A binder for bacterial secondary thiamine-phosphate synthase enzyme faces a chemically mixed site. The strands there carry both nonpolar and charged side chains, and the neighbouring helices add further acids and bases. Covering such a surface displaces water, and each polar group buried in the process needs a new partner.

The target sequence is: MLRQATQRLDIATQGRGLIAFTDSVRNWLHGEHFTTGLLTVFCRHTSASLLIQENADPDVCRDLIRFFDVIAPEDETRYIHRAEGPDDMPAHIRSALTATQLSIPIVEGRLVLGTWQGLYLFEHRRAPHRREIVLHVIGE

The starting design, a minibinder of 67 residues, is: SRYDYDPPPVKAYTEDDVGDPYWSIVYVPDKDGEEDSRIVIAPASVDPDDAIDAVLADYGIYYSRVQ

Predicted starting complex, target first:
């Protein structure tokens, strides 16, 4: 019989970077006892976003952050939208190039993430923020 | 925006950086007064009470932390 569950996450960020939240999602899902289903992870922001990325070598995350600094720099001469500071339009661009939501199947009671795949919130703003993520599962 | 480039006071952490981010479950009322919850996630540099209190403040709940 199909059923649904939801959960809200509140992730505190301290500037640009990737915050892993894989374990909190796994723990929540374990308590919900789904065997087969689909998890949707939704980021309720336009200046932060989501990635599934390598969780083993921290240099992967560091190189990703550096890459986005190159392609969406804080150079106000490049942007018309400047009213909310020099990192705002770059954050929108970075969010547009990454994910607002993720879909992850559940099979045999587990997320189908590979060994090296972690769930990350990608914070694009320099100031500390609170970021809301919503989880939704439908399954059995 | 003016001097937004001032050094941030705290760095963001990755899962492999300095200790894992912590998380906790915070119970809050929904609009009907029924029990709901939030999972609060924060880097190790953030005081858990500060992260929890920030969430509770959205619901008008203020915990006094004395001693």
């Amino acid at each position: 019989m199909l059923r649904q569950a939801t959960q809200r996450l509140d992730i505190a960020t301290q500037g640009r970077g990737l915050i892993a939240f894989t374990d909190s999602v796994r723990n929540w899902l374990h308590g919900e006892h789904f065997t087969t289903g689909l998890l949707t992870v939704f980021c309720r922001h336009t200046s932060a976003s989501l990635l599934i990325q390598e969780n083993a070598d921290p240099d992967v995350c560091r190189d990703l952050i550096r890459f986005f600094d190159v392609i969406a720099p804080e150079d106000e001469t490049r942007y018309i939208h400047r009213a909310e500071g020099p990192d705002d339009m770059p954050a929108h661009i970075r969010s547009a190039l990454t994910a607002t939501q993720l879909s992850i199947p559940i099979v045999e009671g587990r997320l189908v993430l590979g060994t090296w795949q972690g769930l990350y919130l990608f914070e694009h703003r320099r100031a500390p923020h609170r970021r809301e993520i919503v989880l939704h599962v439908i399954g059995e | 925006s003016r001097y937004d480039y001032d050094p941030p006071p705290v760095k963001a952490y990755t899962e492999d950086d300095v200790g894992d981010p912590y998380w906790s479950i915070v119970y809050v009322p929904d609009k009907d007064g029924e029990e709901d919850s939030r999972i609060v996630i924060a880097p190790a540099s953030v005081d858990p009470d500060d992260a929890i209190d920030a969430v509770l403040a959205d619901y008008g709940i203020y915990y006094s932390r004395v001693q």

All structures and changes in binding described here come from calculation, and none has been measured. At the outset, the binder's third strand pairs with a target strand, with binder Ile39 and Ile41 making backbone hydrogen bonds to target Arg8, Asp10 and Ala12. Each trial alters the current lead, the best design so far, and is judged against it.

The first trial, W23Y, leaves predicted affinity essentially unchanged. Trp23, on the binder's second strand, rests against target Ser24 and Asn27, while tyrosine meets target Asp23 and Ser24. Either aromatic ring seems able to cover this polar stretch of helix, and the tryptophan stays.

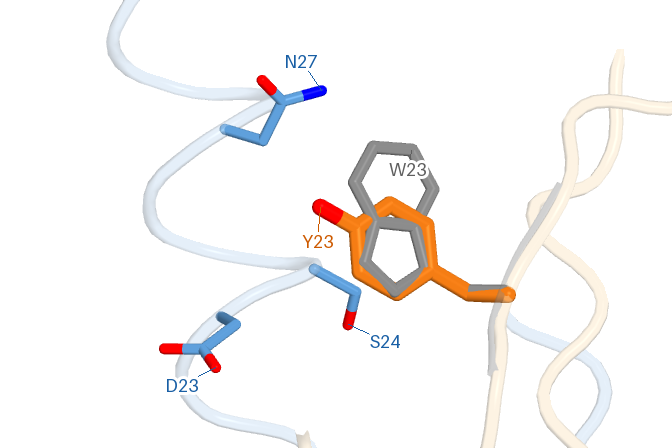
W23Y beside target Asp23, Ser24 and Asn27, with the old side chain in gray, the new one in orange and target residues in blue. The close-ups each come from a single predicted structure, whose polar contacts are dashed; only those that persist from model to model count as bonds in the text.

S1G is disfavored by the calculation. The binder's terminal serine has no persistent contact with the target, yet with glycine the binder cannot be placed reliably. The contacts do not explain the loss.

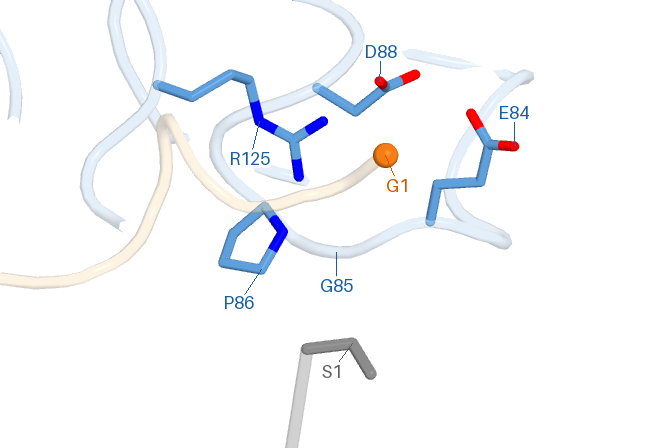
S1G overlaid on the earlier pose, with target Glu84, Pro86, Asp88 and Arg125.

With I41Y/V55E, predicted affinity decreases sharply, and no dependable pose emerges. In the current lead, binder Ile41 sits against target Leu9, Ile11 and Ser24, and Val55 of the binder's helix touches target Asp10. Tyrosine may crowd the paired strands and glutamate may repel the aspartate, but this trial cannot separate the two effects.

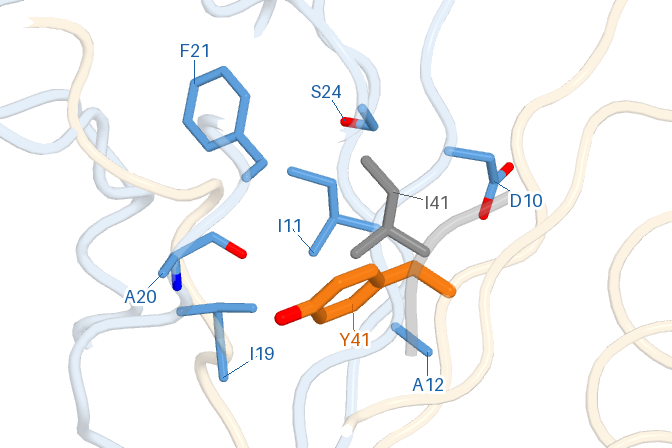
I41Y overlaid on the earlier pose, among target Asp10, Ile11, Ala12, Phe21 and Ser24.

S37T is far inferior by the score. Ser37, on the binder's third strand, hydrogen-bonds to target Gln7 through both backbone and side chain, whereas the variant's placement is uncertain. Threonine keeps the hydroxyl, so its added methyl group may be what disturbs the geometry.

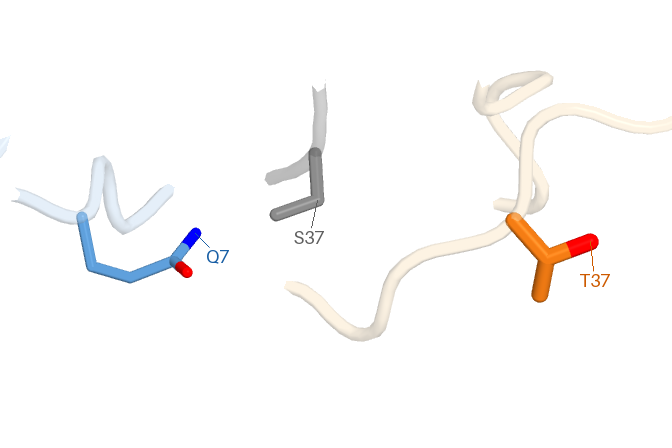
S37T overlaid on the earlier pose, next to target Gln7.

S1W brings a large decrease in predicted affinity and leaves the complex poorly defined. A smaller and a larger residue have now both fared worse than binder Ser1, although it has no lasting target contact to account for this. The starting design remains the current lead.

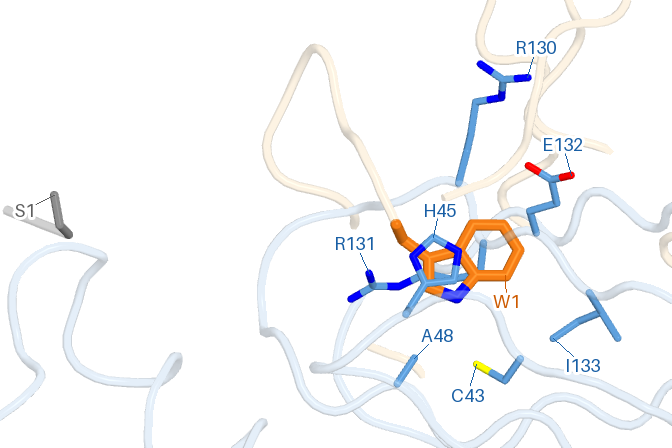
S1W overlaid on the earlier pose, with target Cys43, His45, Arg130 and Glu132.

For P21Y/R65E, predicted affinity increases, and both mutations enter the current lead. On the binder's second strand, Tyr21 lies against target Ile19 as proline did, while binder loop position 65 has no stable target contact before or after. The binder shifts, and Lys11 on its first strand gains a backbone hydrogen bond with target Ala20. Binder Ile39 trades target Trp28 for Ser24, binder Pro43 replaces Val46 against target Gln14, and binder Ser37 loses its backbone bond to target Gln7. The new backbone pairing plausibly helps, though neither mutation can be credited alone here.

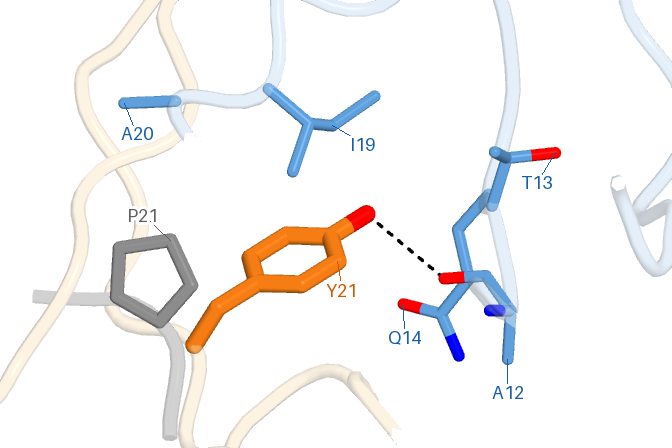
P21Y with target Ala12, Thr13, Gln14, Ile19 and Ala20.

Made on its own, I41Y is strongly disfavored by the calculation. Binder Ile41 touches target Ile11 while its backbone bonds to target Asp10 and Ala12, and the tyrosine variant has no well-defined pose. This mutation is therefore damaging without V55E, probably because the ring is too large for the space beside the paired strands.

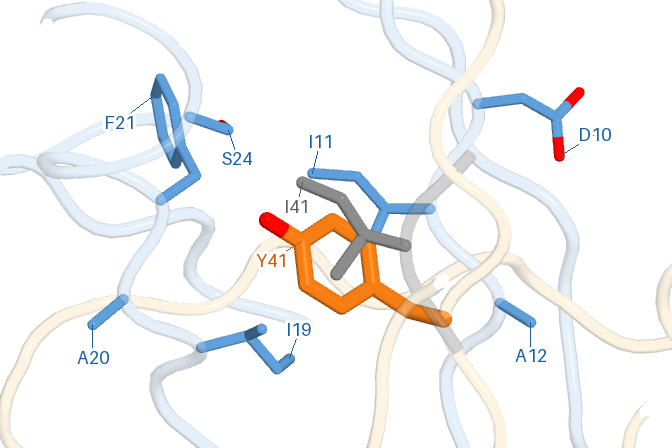
I41Y superimposed on the earlier pose, near target Asp10, Ile11, Ala12 and Phe21.

Y13F/R38K proves much inferior by the score, and its binding mode is unresolved. Tyr13, on the binder's first strand, pairs with the backbone of target Leu18 and nestles against target Pro58, Cys61 and Tyr120. Arg38, on the binder's third strand, lies along target Arg8 despite their shared charge. Conservative as they look, the mutations remove a hydroxyl and a flat guanidinium group, and either loss could be responsible.

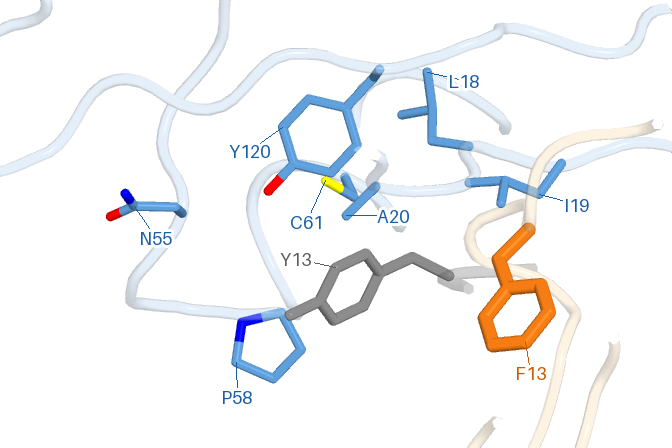
Y13F superimposed on the earlier pose, with target Leu18, Pro58, Cys61 and Tyr120.

E15K decreases predicted affinity. Glu15, in a binder loop, lies near target Asp69, so reversing its charge might seem attractive. The lysine, however, finds no lasting partner. The binder moves, and its first strand loses backbone bonds to target Leu18 and Ala20 as well as contact with target Ile19, which likely outweighs any relief of repulsion.

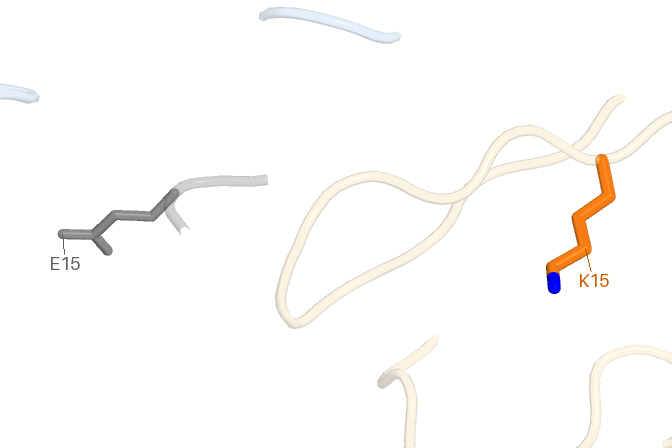
E15K with the old binder laid onto the new pose and no target residue near enough to draw.

The calculation heavily disfavors R38S. Serine removes the like-charge pairing of binder Arg38 with target Arg8, but the variant cannot be positioned with confidence. Arginines can stack against one another, and their contact here may be worth more than the repulsion costs.

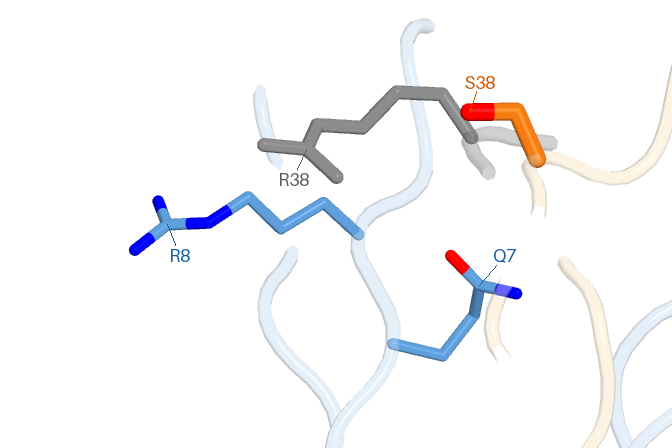
R38S superimposed on the earlier pose, beside target Gln7 and Arg8.

P8Y increases predicted affinity greatly and is carried forward. Pro8, on the binder's first strand, only grazes target Asp23, and the tyrosine makes no consistent target contact. The gains appear elsewhere, as binder Trp23 reaches target Asp23 and binder Ile41 reaches target Phe21. The effect seems indirect: replacing proline restores a backbone NH and may let the sheet settle more closely against the target.

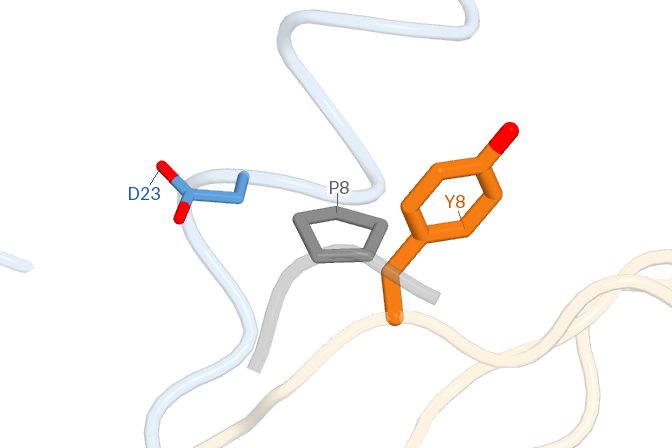
P8Y with target Asp23.

E15M is markedly inferior by the score. In the current lead, binder Glu15 now leans on target Arg66 and forms a salt bridge with it, while remaining near target Asp69. Neutral methionine keeps none of these contacts. The pose shifts, and although binder Arg38 gains a salt bridge to target Asp10, the first strand again loses its hold on target Leu18, Ile19 and Ala20. Together with E15K, this suggests that the glutamate helps keep that strand in place.

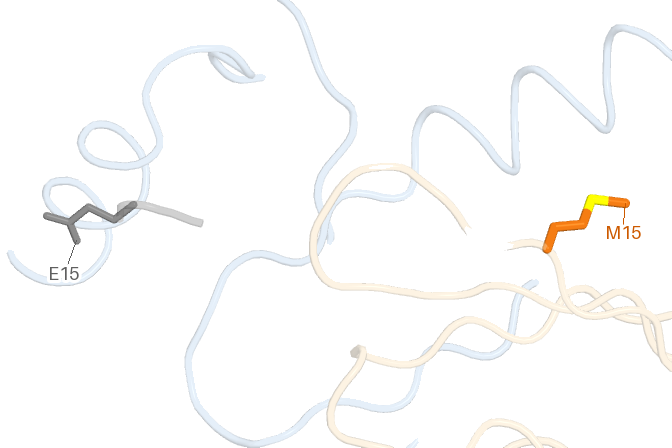
E15M with the old binder laid onto the new pose and no target residue within drawing range.

With V55H, predicted affinity falls steeply. Valine on the binder's helix touches only target Asp10, whereas histidine also hydrogen-bonds to that residue's backbone and reaches target Ile11 and Arg130. The richer contacts do not explain the result, though burying a larger, polar ring may cost more than they repay.

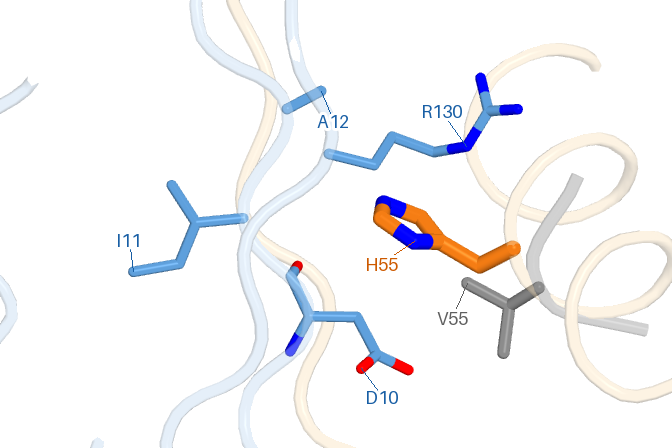
V55H among target Asp10, Ile11, Ala12 and Arg130.

G19I is favored by the calculation and joins the current lead. Neither residue at this position on the binder's second strand engages the target steadily, and binder Tyr21 even loses a hydrogen bond to the backbone of target Gln14. The benefit may lie within the binder, since β-branched isoleucine generally suits a strand better than flexible glycine does.

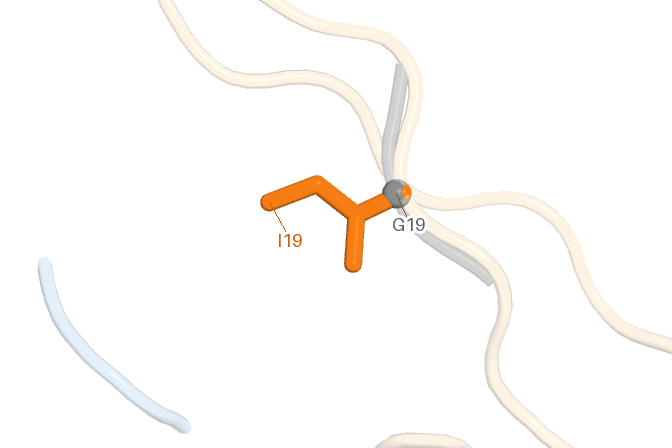
G19I, with no target residue close enough to be shown.

Y21K is far inferior by the score. Lysine fails to keep the contact that binder Tyr21 makes with target Ile19. Binder Trp23 and Ile41 also lose touch with target Asp23 and Phe21, respectively, and binder Ala54 gives up its backbone bond to target Arg130. A flexible, charged chain appears to be a poor cover for the nonpolar isoleucine.

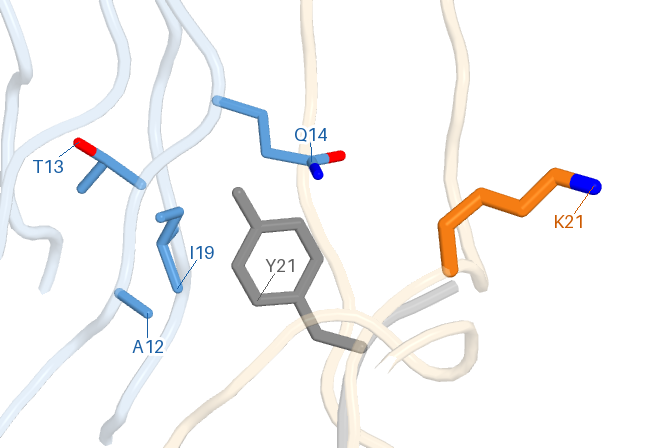
Y21K with target Ala12, Thr13, Gln14 and Ile19.

Y21P, which restores the starting residue, causes a large drop in predicted affinity. Proline no longer holds target Ile19, and binder Tyr22 takes over that contact. New hydrogen bonds form, but the salt bridge from binder Asp16 to target Arg66 disappears, and binder Trp23 leaves target Asp23 and Ser24. This reversal isolates the value of Tyr21 in the current lead, where it may support both packing and strand geometry.

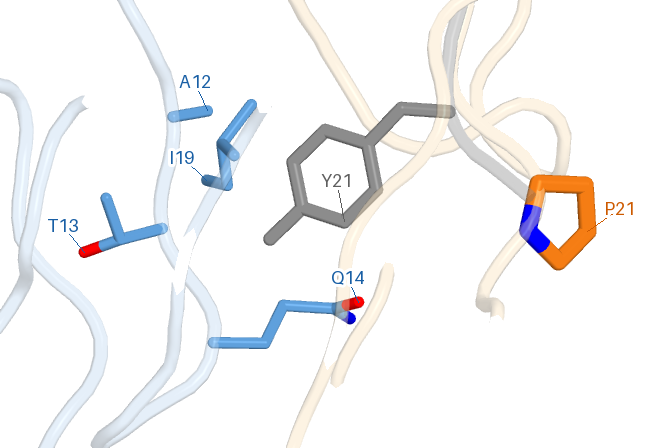
Y21P with target Ala12, Thr13, Gln14 and Ile19.

D17N is about level by the score and is not retained. Aspartate and asparagine, on the binder's second strand, both merely brush target Arg62, so the charge seems to matter little.

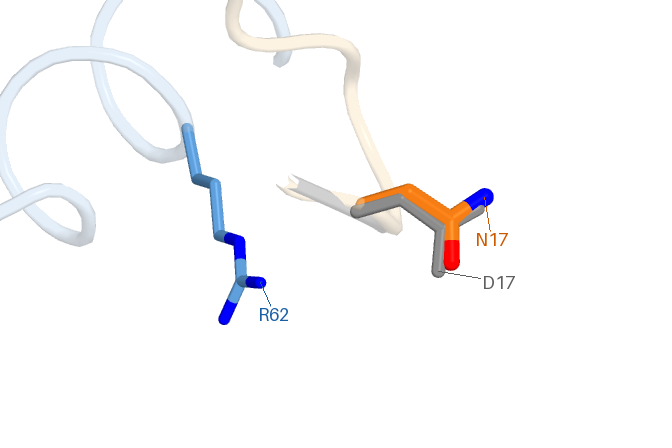
D17N near target Arg62.

I41R is strongly disfavored by the calculation, which yields no trustworthy pose. Binder Ile41 fits against target Ile11 and Phe21 beside the paired backbones. Arginine brings both length and charge to that nonpolar spot and, like tyrosine, probably cannot be accommodated.

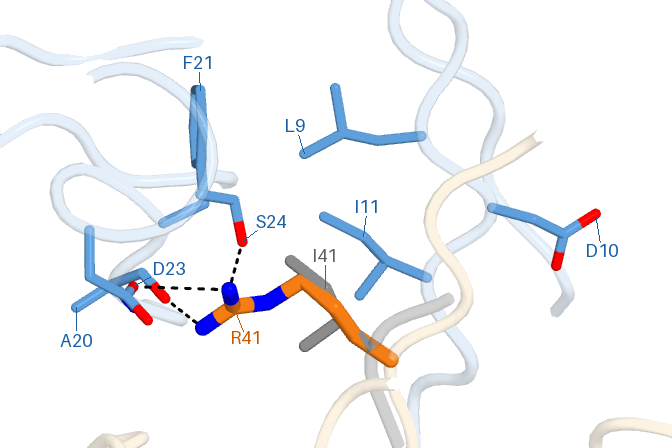
I41R overlaid on the earlier pose, with target Leu9, Ile11, Phe21, Asp23 and Ser24.

The best design overall carries P8Y/G19I/P21Y/R65E. It is far superior to the start by the score, and its interface is predicted with confidence.

Its sequence is: SRYDYDPYPVKAYTEDDVIDYYWSIVYVPDKDGEEDSRIVIAPASVDPDDAIDAVLADYGIYYSEVQ

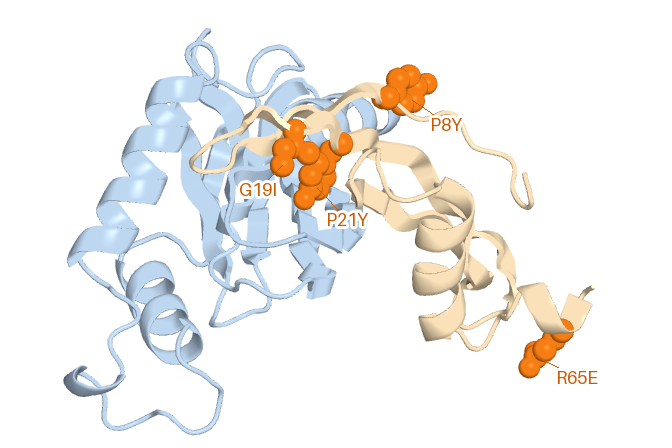
The whole final complex, with the target in pale blue, the binder in pale orange and the side chains that differ from the start as orange spheres.

The predictions favor a binder that pairs backbones with this target in two places: binder Ile39 and Ile41 with target Arg8, Asp10 and Ala12, and binder Lys11 and Tyr13 with target Ala20 and Leu18. Around this frame they favor a compact nonpolar side chain at binder position 41, tyrosine at 21 over target Ile19, and an aromatic ring at 23 against target Asp23 and Ser24. The binder's polar contacts are best left to Ser37 at target Gln7, Arg38 along target Arg8, and the acidic loop of Glu15 and Asp16 near target Arg66. Away from direct contact, the strand-friendly binder residues Tyr8 and Ile19 are preferred to proline and glycine.

The calculations argue against bulk or charge at binder position 41, histidine in place of Val55, lysine or proline at 21, and lysine or methionine at 15. They also counsel caution with changes that look harmless, such as S37T, Y13F/R38K or replacing binder Ser1, and with removing a charged residue merely because a like charge lies nearby.